# Mutating a nanobody against an anti-sigma factor antagonist

The target, an anti-sigma factor antagonist from Planctomycetia: MSSYQHFEVSESGDVSIVNFKSDRIMEADMIDELGGELIQLADTDTSKVLLDFSNIAFLSSAALSRLIVMHKHCLANTVSLKLSGMTSDIEKVFTVTRLNTLFDIHAEQAGALASF

The starting nanobody, numbered sequentially along its chain: EVQLVESGGGLVQPGGSLRLSCAASGFTIDSRAMAWFRQAPGKEREGVSGIVVRKGRIYYADSVKGRFTISSDNAKNTVYLQMNSLRPEDTAVYYCARRMKPGTDYLKPEKYEYWGKGTLVTVSS

Predicted starting complex, target first:
């Protein structure tokens, strides 16, 4: 069984749900490792990935950049990527940077799962 | 409720051909990797061929490359294994399998959670 250092993966049907282990994604080594692990997940046989931000209190600009890399990688590898469960503070970061137009963001996990 | 039903096994002479089918229910065949495995008497179960339908990725064991072709039909929710130029060493029970968790190592039996009952292929003079 593959395990990831910076998140847990659970399954709902054929959707792989990423639950982050840390509430803050800001340190450079963590961001590099987490980003690599997200790419590793997208390179498996999964085709539907949901990133659950319900535990996330802070995202640095470097973390946002790695999410953009993940998005592009998912497109290249036929992976549908959705995000859910952001706090209002995190949603504002995506809105101000206009990343809300790039990512498919859902208020709640259940709504995201139903939309795949 | 996941079910995998293999069919198409039988007795065939060396050099002959068979086509195996794996009818799937309880999931769609493009949701996770699927694979064919085989087990000869007294041997461990070994990977034969794997497919990641949604990504168009196909894998073969070295011993079957060029002779076997894996394919799928999404409308019938079925995976196939076309076996050509059969040899006595291909004699085995052939199993269709499906993963529960995403991963790699598509020809490793320990990575698969769901299995059919198998279909016997005998290659003999």
């Amino acid at each position: 069984m593959s395990s990831y250092q910076h998140f847990e993966v659970s399954e709902s049907g054929d959707v792989s749900i990423v639950n982050f282990k840390s509430d803050r994604i800001m340190e450079a080594d963590m961001i590099d490792e987490l980003g690599g692990e997200l790419i590793q997940l997208a390179d498996t046989d999964t085709s539907k990935v949901l990133l659950d931000f319900s535990n996330i209190a802070f995202l640095s600009s470097a973390a946002l950049s790695r999410l953009i890399v993940m998005h592009k990688h998912c497109l290249a590898n036929t992976v549908s990527l959705k995000l859910s469960g952001m706090t209002s503070d995190i949603e504002k970061v995506f809105t101000v940077t206009r990343l809300n137009t790039l990512f498919d963001i859902h208020a709640e996990q259940a709504g995201a799962l139903a939309s795949f | 409720e996941v079910q995998l039903v293999e069919s198409g096994g039988g007795l065939v002479q060396p050099g002959g051909s068979l086509r195996l089918s794996c009818a799937a229910s309880g999931f769609t065949i493009d949701s996770r990797a699927m694979a064919w495995f085989r087990q000869a008497p007294g041997k461990e179960r070994e990977g034969v061929s794997g497919i990641v339908v949604r990504k168009g990725r196909i894998y073969y064991a070295d011993s079957v490359k060029g002779r076997f072709t894996i394919s799928s039909d999404n409308a019938k929710n079925t995976v196939y294994l076309q076996m050509n130029s059969l040899r006595p060493e291909d004699t085995a029970v052939y199993y269709c399998a499906r993963r529960m968790k995403p991963g790699t190592d598509y020809l490793k039996p320990e990575k698969y959670e769901y299995w059919g009952k198998g279909t016997l292929v005998t290659v003999s003079s």

All structures and outcomes here were computed, and none was measured in an experiment.

## 1. R32->A

R32->A was strongly disfavored by the calculation. In the parent, this CDR1 arginine formed a salt bridge with the target's E11, lay against D14 and hydrogen-bonded to its backbone. Alanine has neither the charge nor the reach for that role, which may be why the variant could not be placed reliably.

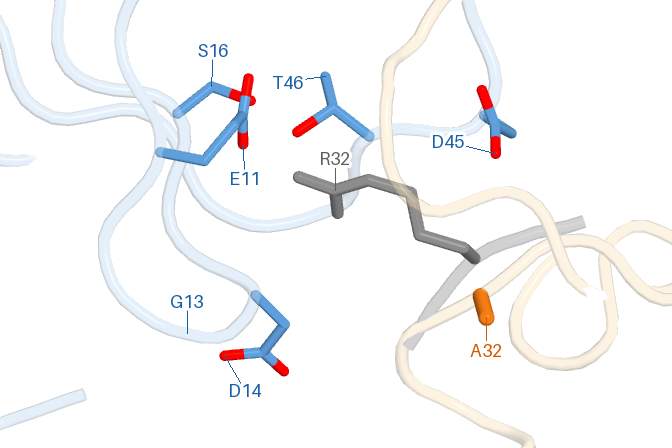
R32->A laid onto the parent's pose near target E11 and D14, with the old side chain gray, the new one orange and target residues blue. These views use one predicted model apiece and draw its polar contacts as dashes; the text goes by what most predictions agree on, which may be fewer bonds.

## 2. R32->Y

With R32->Y, predicted binding was sharply reduced, and the pose was again uncertain. Tyrosine offers bulk and a hydrogen-bonding hydroxyl, but no positive charge to pair with the target's E11. Size alone seemed unable to replace arginine on this acidic patch.

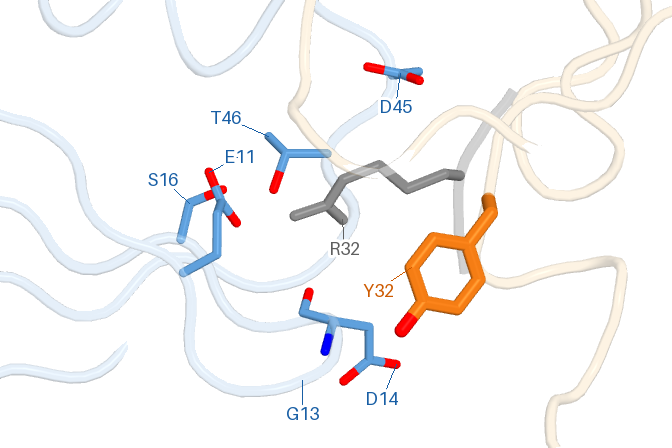
R32->Y near target E11, D14 and D45.

## 3. R99->Y/Y106->H/K111->R

The CDR3 mutations R99->Y/Y106->H/K111->R ranked far worse. The parent's Y106 had rested on the target's D45 and hydrogen-bonded to its backbone, while R99 only grazed D45 and K111 grazed target M1. No dependable pose emerged. Disturbing the surroundings of D45 was a plausible cause, but no single mutation could be blamed.

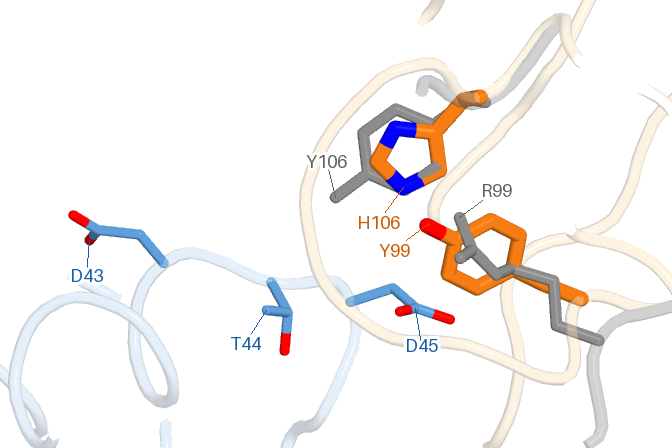
Y106->H and R99->Y laid onto the parent's pose beside target D43, T44 and D45.

## 4. M34->I/V52->S/P102->Y

M34->I/V52->S/P102->Y was predicted to boost binding and became the new parent. In CDR3, proline 102 had touched the target's E11 and T46. Tyrosine spread across V9, E11 and S16 on the target's strands, reached L41 and T44, and hydrogen-bonded to E11 and S16. A ring with a polar tip suits such a mix of greasy and polar groups.

Position 34 in CDR1 had no lasting target contact before or after, and position 52 in CDR2 lost its contact with D45. The pose also shifted. Binder S31 left target D14, and R32 gave up E11 and D14 to lie against D45. Binder R54 gained a hydrogen bond to the D45 backbone, and R99 gained a salt bridge to its side chain. Tyrosine was the most visible contributor, though it was never tested alone.

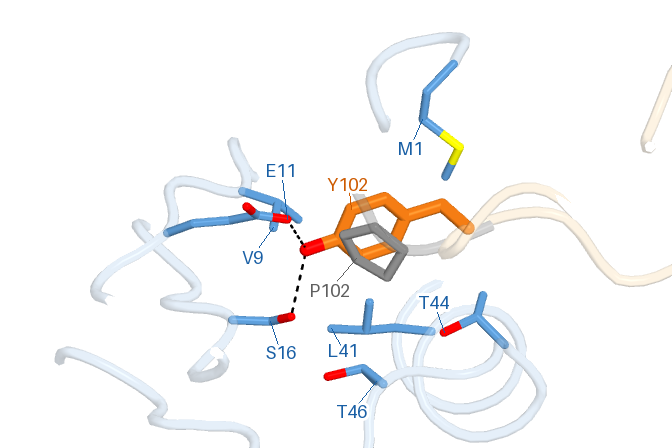
P102->Y among target V9, E11, S16, L41 and T44.

## 5. R32->S/R54->N/K55->I

The calculation heavily disfavored R32->S/R54->N/K55->I. In the parent's CDR2, R54 hydrogen-bonded to the backbone of target D45, T46, N77 and T78. K55 did likewise with A42, D43 and T44, around the end of a helix, while R32 rested on D45. The variant had no trustworthy pose, perhaps because it shed long, positive side chains suited to backbone oxygens and acidic neighbors.

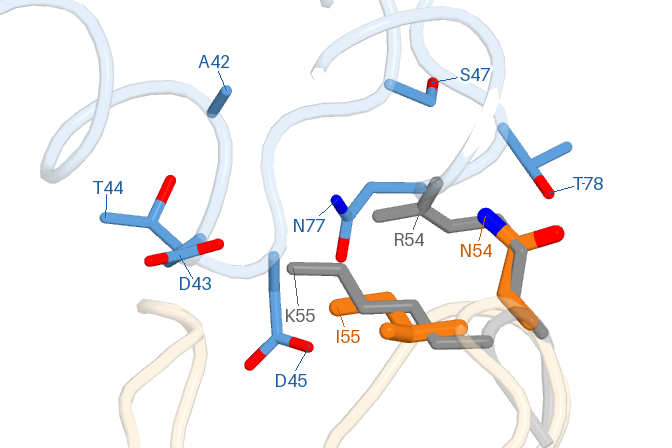
R54->N and K55->I laid onto the parent's pose near target A42 to D45, N77 and T78.

## 6. K55->R

K55->R ranked far worse and left the binding mode unresolved. The parent's lysine had touched target N77 while bonding to the backbone of A42, D43 and T44. Arginine kept the charge, so shape probably mattered: lysine's compact amino group may fit among those oxygens where a broad, flat guanidinium cannot.

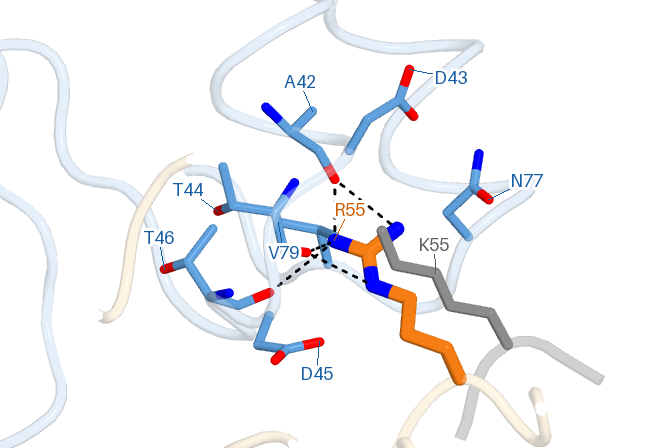
K55->R beside target A42, D43, T44 and N77.

## 7. R32->L/R54->I

Predicted binding was reduced by R32->L/R54->I. Leucine still lay against the target's D45, but isoleucine, whose side chain cannot hydrogen-bond, only skimmed D45, S47 and T78. The binder's K101 also lost its hold on D45 and T46, and Y102 slipped off S16.

New contacts from binder K55, R57 and T104 to target D45, A76 and T44, respectively, apparently did not compensate. Losing the hydrogen bonds of R54 was a likely cost, although either mutation could have contributed.

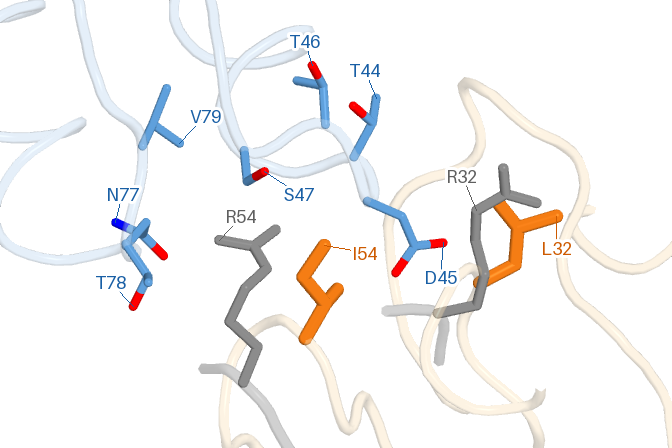
R54->I and R32->L with target D45, S47 and T78.

## 8. K55->R/Y102->W

K55->R/Y102->W was predicted to diminish binding greatly, and no convincing pose was found. Tryptophan is larger than tyrosine and lacks the hydroxyl suited to the target's E11 and S16. However, K55->R had already been very costly by itself, so this variant said little about tryptophan.

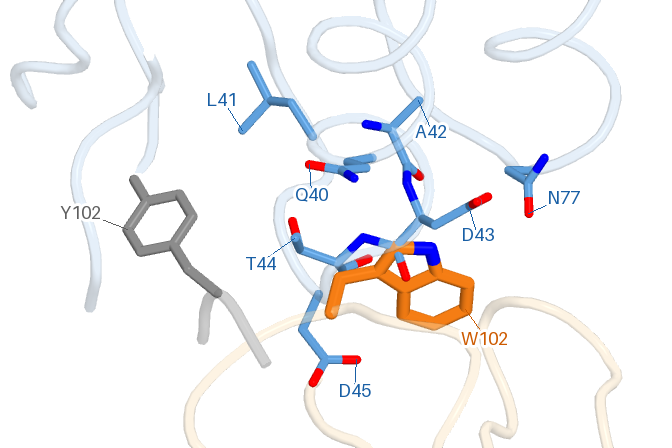
Y102->W laid onto the parent's pose near target L41, D43 and T44.

## 9. R54->N

On its own, R54->N ranked far worse, with no reliable placement on the target. Asparagine can donate hydrogen bonds, but it is short and neutral. It probably could neither span the target backbone from D45 and T46 to N77 and T78 nor cover S47 and T78 as arginine had.

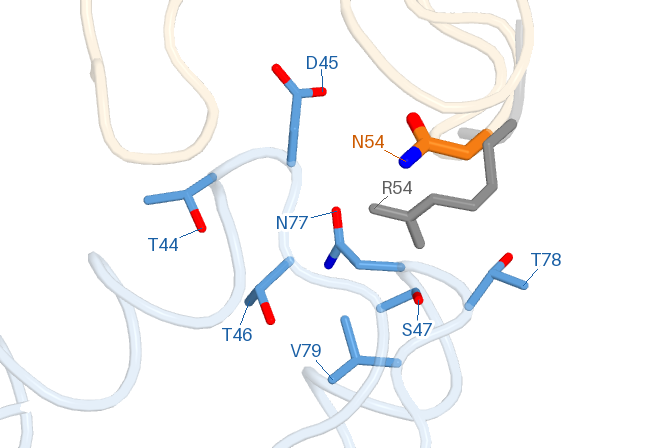
R54->N laid onto the parent's pose near target D45, T46, S47, N77 and T78.

## 10. T104->I/K111->S

Predicted binding was improved by T104->I/K111->S, and both CDR3 mutations were carried forward. Threonine 104 had touched the target's D43, whereas isoleucine also reached Q40 and T44. Its larger hydrocarbon side chain may have fitted better against the carbon atoms at this helix end. Position 111 made no consistent target contact as either residue, but an indirect contribution could not be excluded.

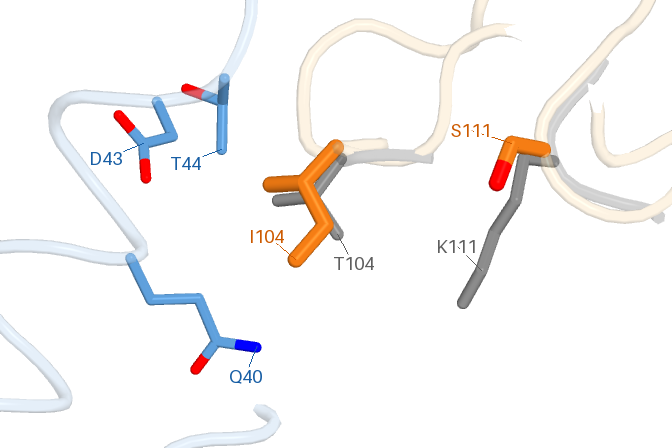
T104->I and K111->S with target Q40, D43 and T44.

## 11. R32->Q

R32->Q was disfavored by a wide margin. Glutamine still touched the target's D45, and binder Y102 picked up target S2, but binder R54 lost its hydrogen bonds to the backbone of T46, N77 and T78. R32 may therefore have helped position the neighboring loop, in addition to supplying positive charge near D45.

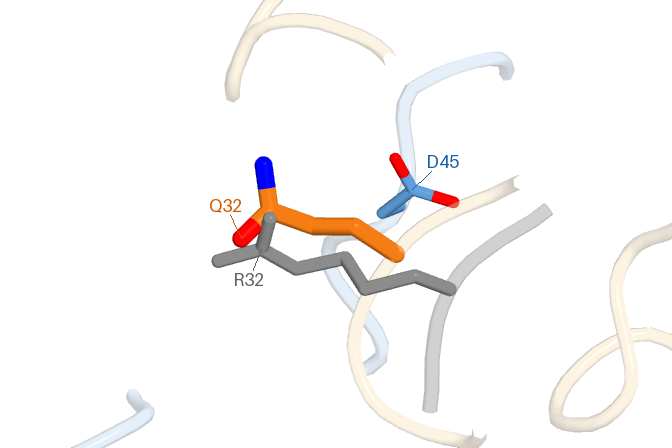
R32->Q next to target D45.

## 12. R54->Y

The calculation disfavored R54->Y. Tyrosine stayed against the target's S47 and T78 and bonded to the T78 backbone, but arginine's bonds to D45, T46 and N77 disappeared. Binder K55 traded a backbone bond with D43 for one with T46, and I104 came away from D43 and T44. The ring seemed to replace arginine's bulk but only part of its hydrogen bonding.

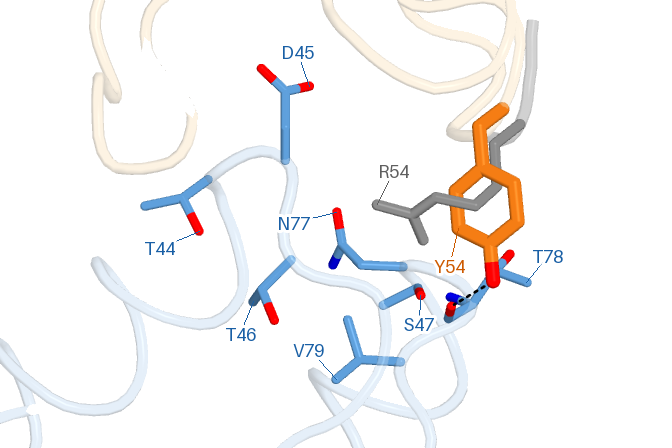
R54->Y near target D45, T46, S47, N77 and T78.

## 13. G103->S

G103->S ranked better and joined the parent. Glycine and serine at this CDR3 position both merely brushed the target's D43, T44 and D45, so the contacts did not explain the gain. Serine may have steadied the loop between Y102 and I104 by limiting backbone flexibility.

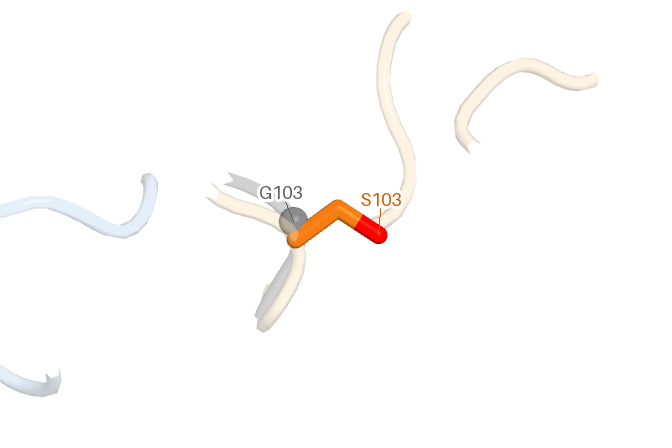
G103->S, with no target residue close enough to be drawn.

## 14. A33->Y/M100->L/S103->G

A33->Y/M100->L/S103->G reduced predicted binding substantially. Position 33 in CDR1 kept its backbone hydrogen bond to the target's D45, and positions 100 and 103 in CDR3 remained at the fringe of the interface. Binder R32 gained a salt bridge with D45, but R54 lost its bond to the N77 backbone and its close fit against T78.

Returning to glycine undid the previous gain's mutation, and the bulky tyrosine may have nudged nearby loops. Their shares of the loss could not be separated from that of leucine.

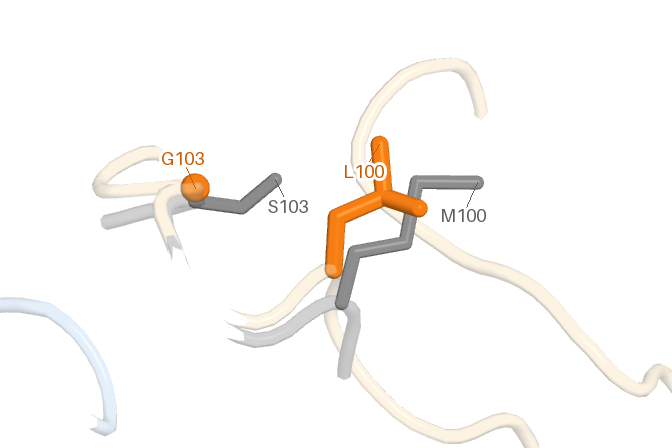
S103->G and M100->L, with no target residue close enough to be drawn.

## 15. R32->G/R54->K

R32->G/R54->K ranked far below the parent and gave no credible pose. Glycine removed the side chain that had rested on the target's D45. Lysine preserved the charge at 54 but offered fewer hydrogen-bond donors for the backbone of D45, T46, N77 and T78. Since other replacements of R32 had fared badly alone, lysine's own effect remained unclear.

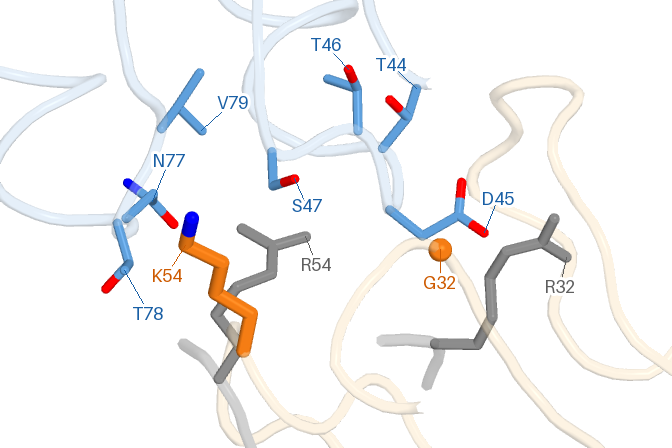
R54->K and R32->G with target D45, T46, N77 and T78.

## 16. R99->Q/M100->A

R99->Q/M100->A was predicted to diminish binding severely, and the pose became uncertain. The parent's R99 formed a salt bridge with target D45 and a hydrogen bond to the D43 backbone, while M100 made only glancing contact with D45. Neutral glutamine cannot form a salt bridge, which was the likelier explanation, though methionine may also have supported CDR3.

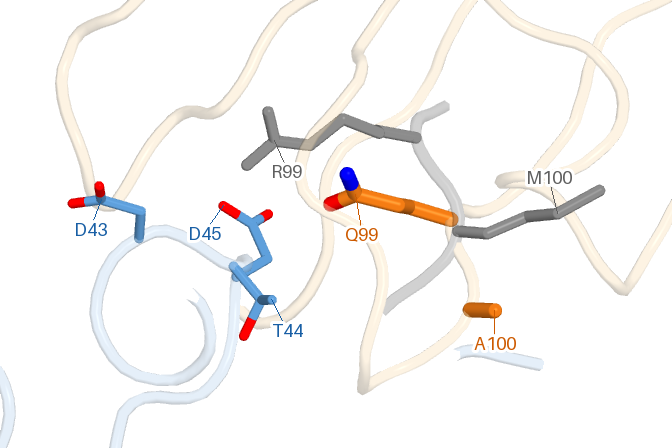
R99->Q and M100->A beside target D43, T44 and D45.

## What this target wants from a binder

The best design was variant 13, which carried M34->I/V52->S/P102->Y/G103->S/T104->I/K111->S. It ranked far better than the start and had a confidently predicted interface.

Its sequence: EVQLVESGGGLVQPGGSLRLSCAASGFTIDSRAIAWFRQAPGKEREGVSGISVRKGRIYYADSVKGRFTISSDNAKNTVYLQMNSLRPEDTAVYYCARRMKYSIDYLKPESYEYWGKGTLVTVSS

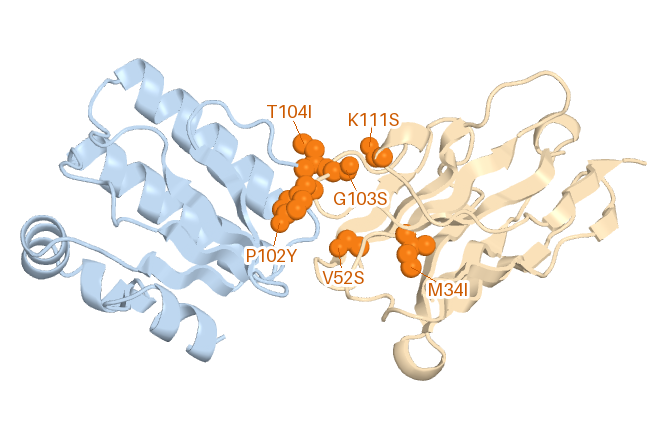
The whole final complex, with the target pale blue, the binder pale orange and side chains that differ from the start as orange spheres.

The predictions favor a binder that surrounds the target's D45 and the exposed backbone nearby with long, positively charged side chains. In the best design, R99 paired with D45, R32 lay against it, and the backbones of A33 and K101 hydrogen-bonded to it. K101 also formed a salt bridge with target E11. Arginine was preferred at binder position 54, linking the target's D45 loop to N77 and T78, and lysine at 55, bonding to the backbone of A42 and T44.

In CDR3, the calculation favored designs with tyrosine at 102, covering target V9 and L41 while hydrogen-bonding to E11 and S16, and isoleucine at 104, against D43 and T44. Both arrived alongside other mutations. Serine at 103 was preferred to glycine in a direct comparison, despite little target contact.

The predictions argue against shortening or neutralizing binder R32, R54 or K55, and probably R99, although R99 was only changed in combination. Even keeping the charge was not enough at position 55, where the shape of the side chain appeared to matter too.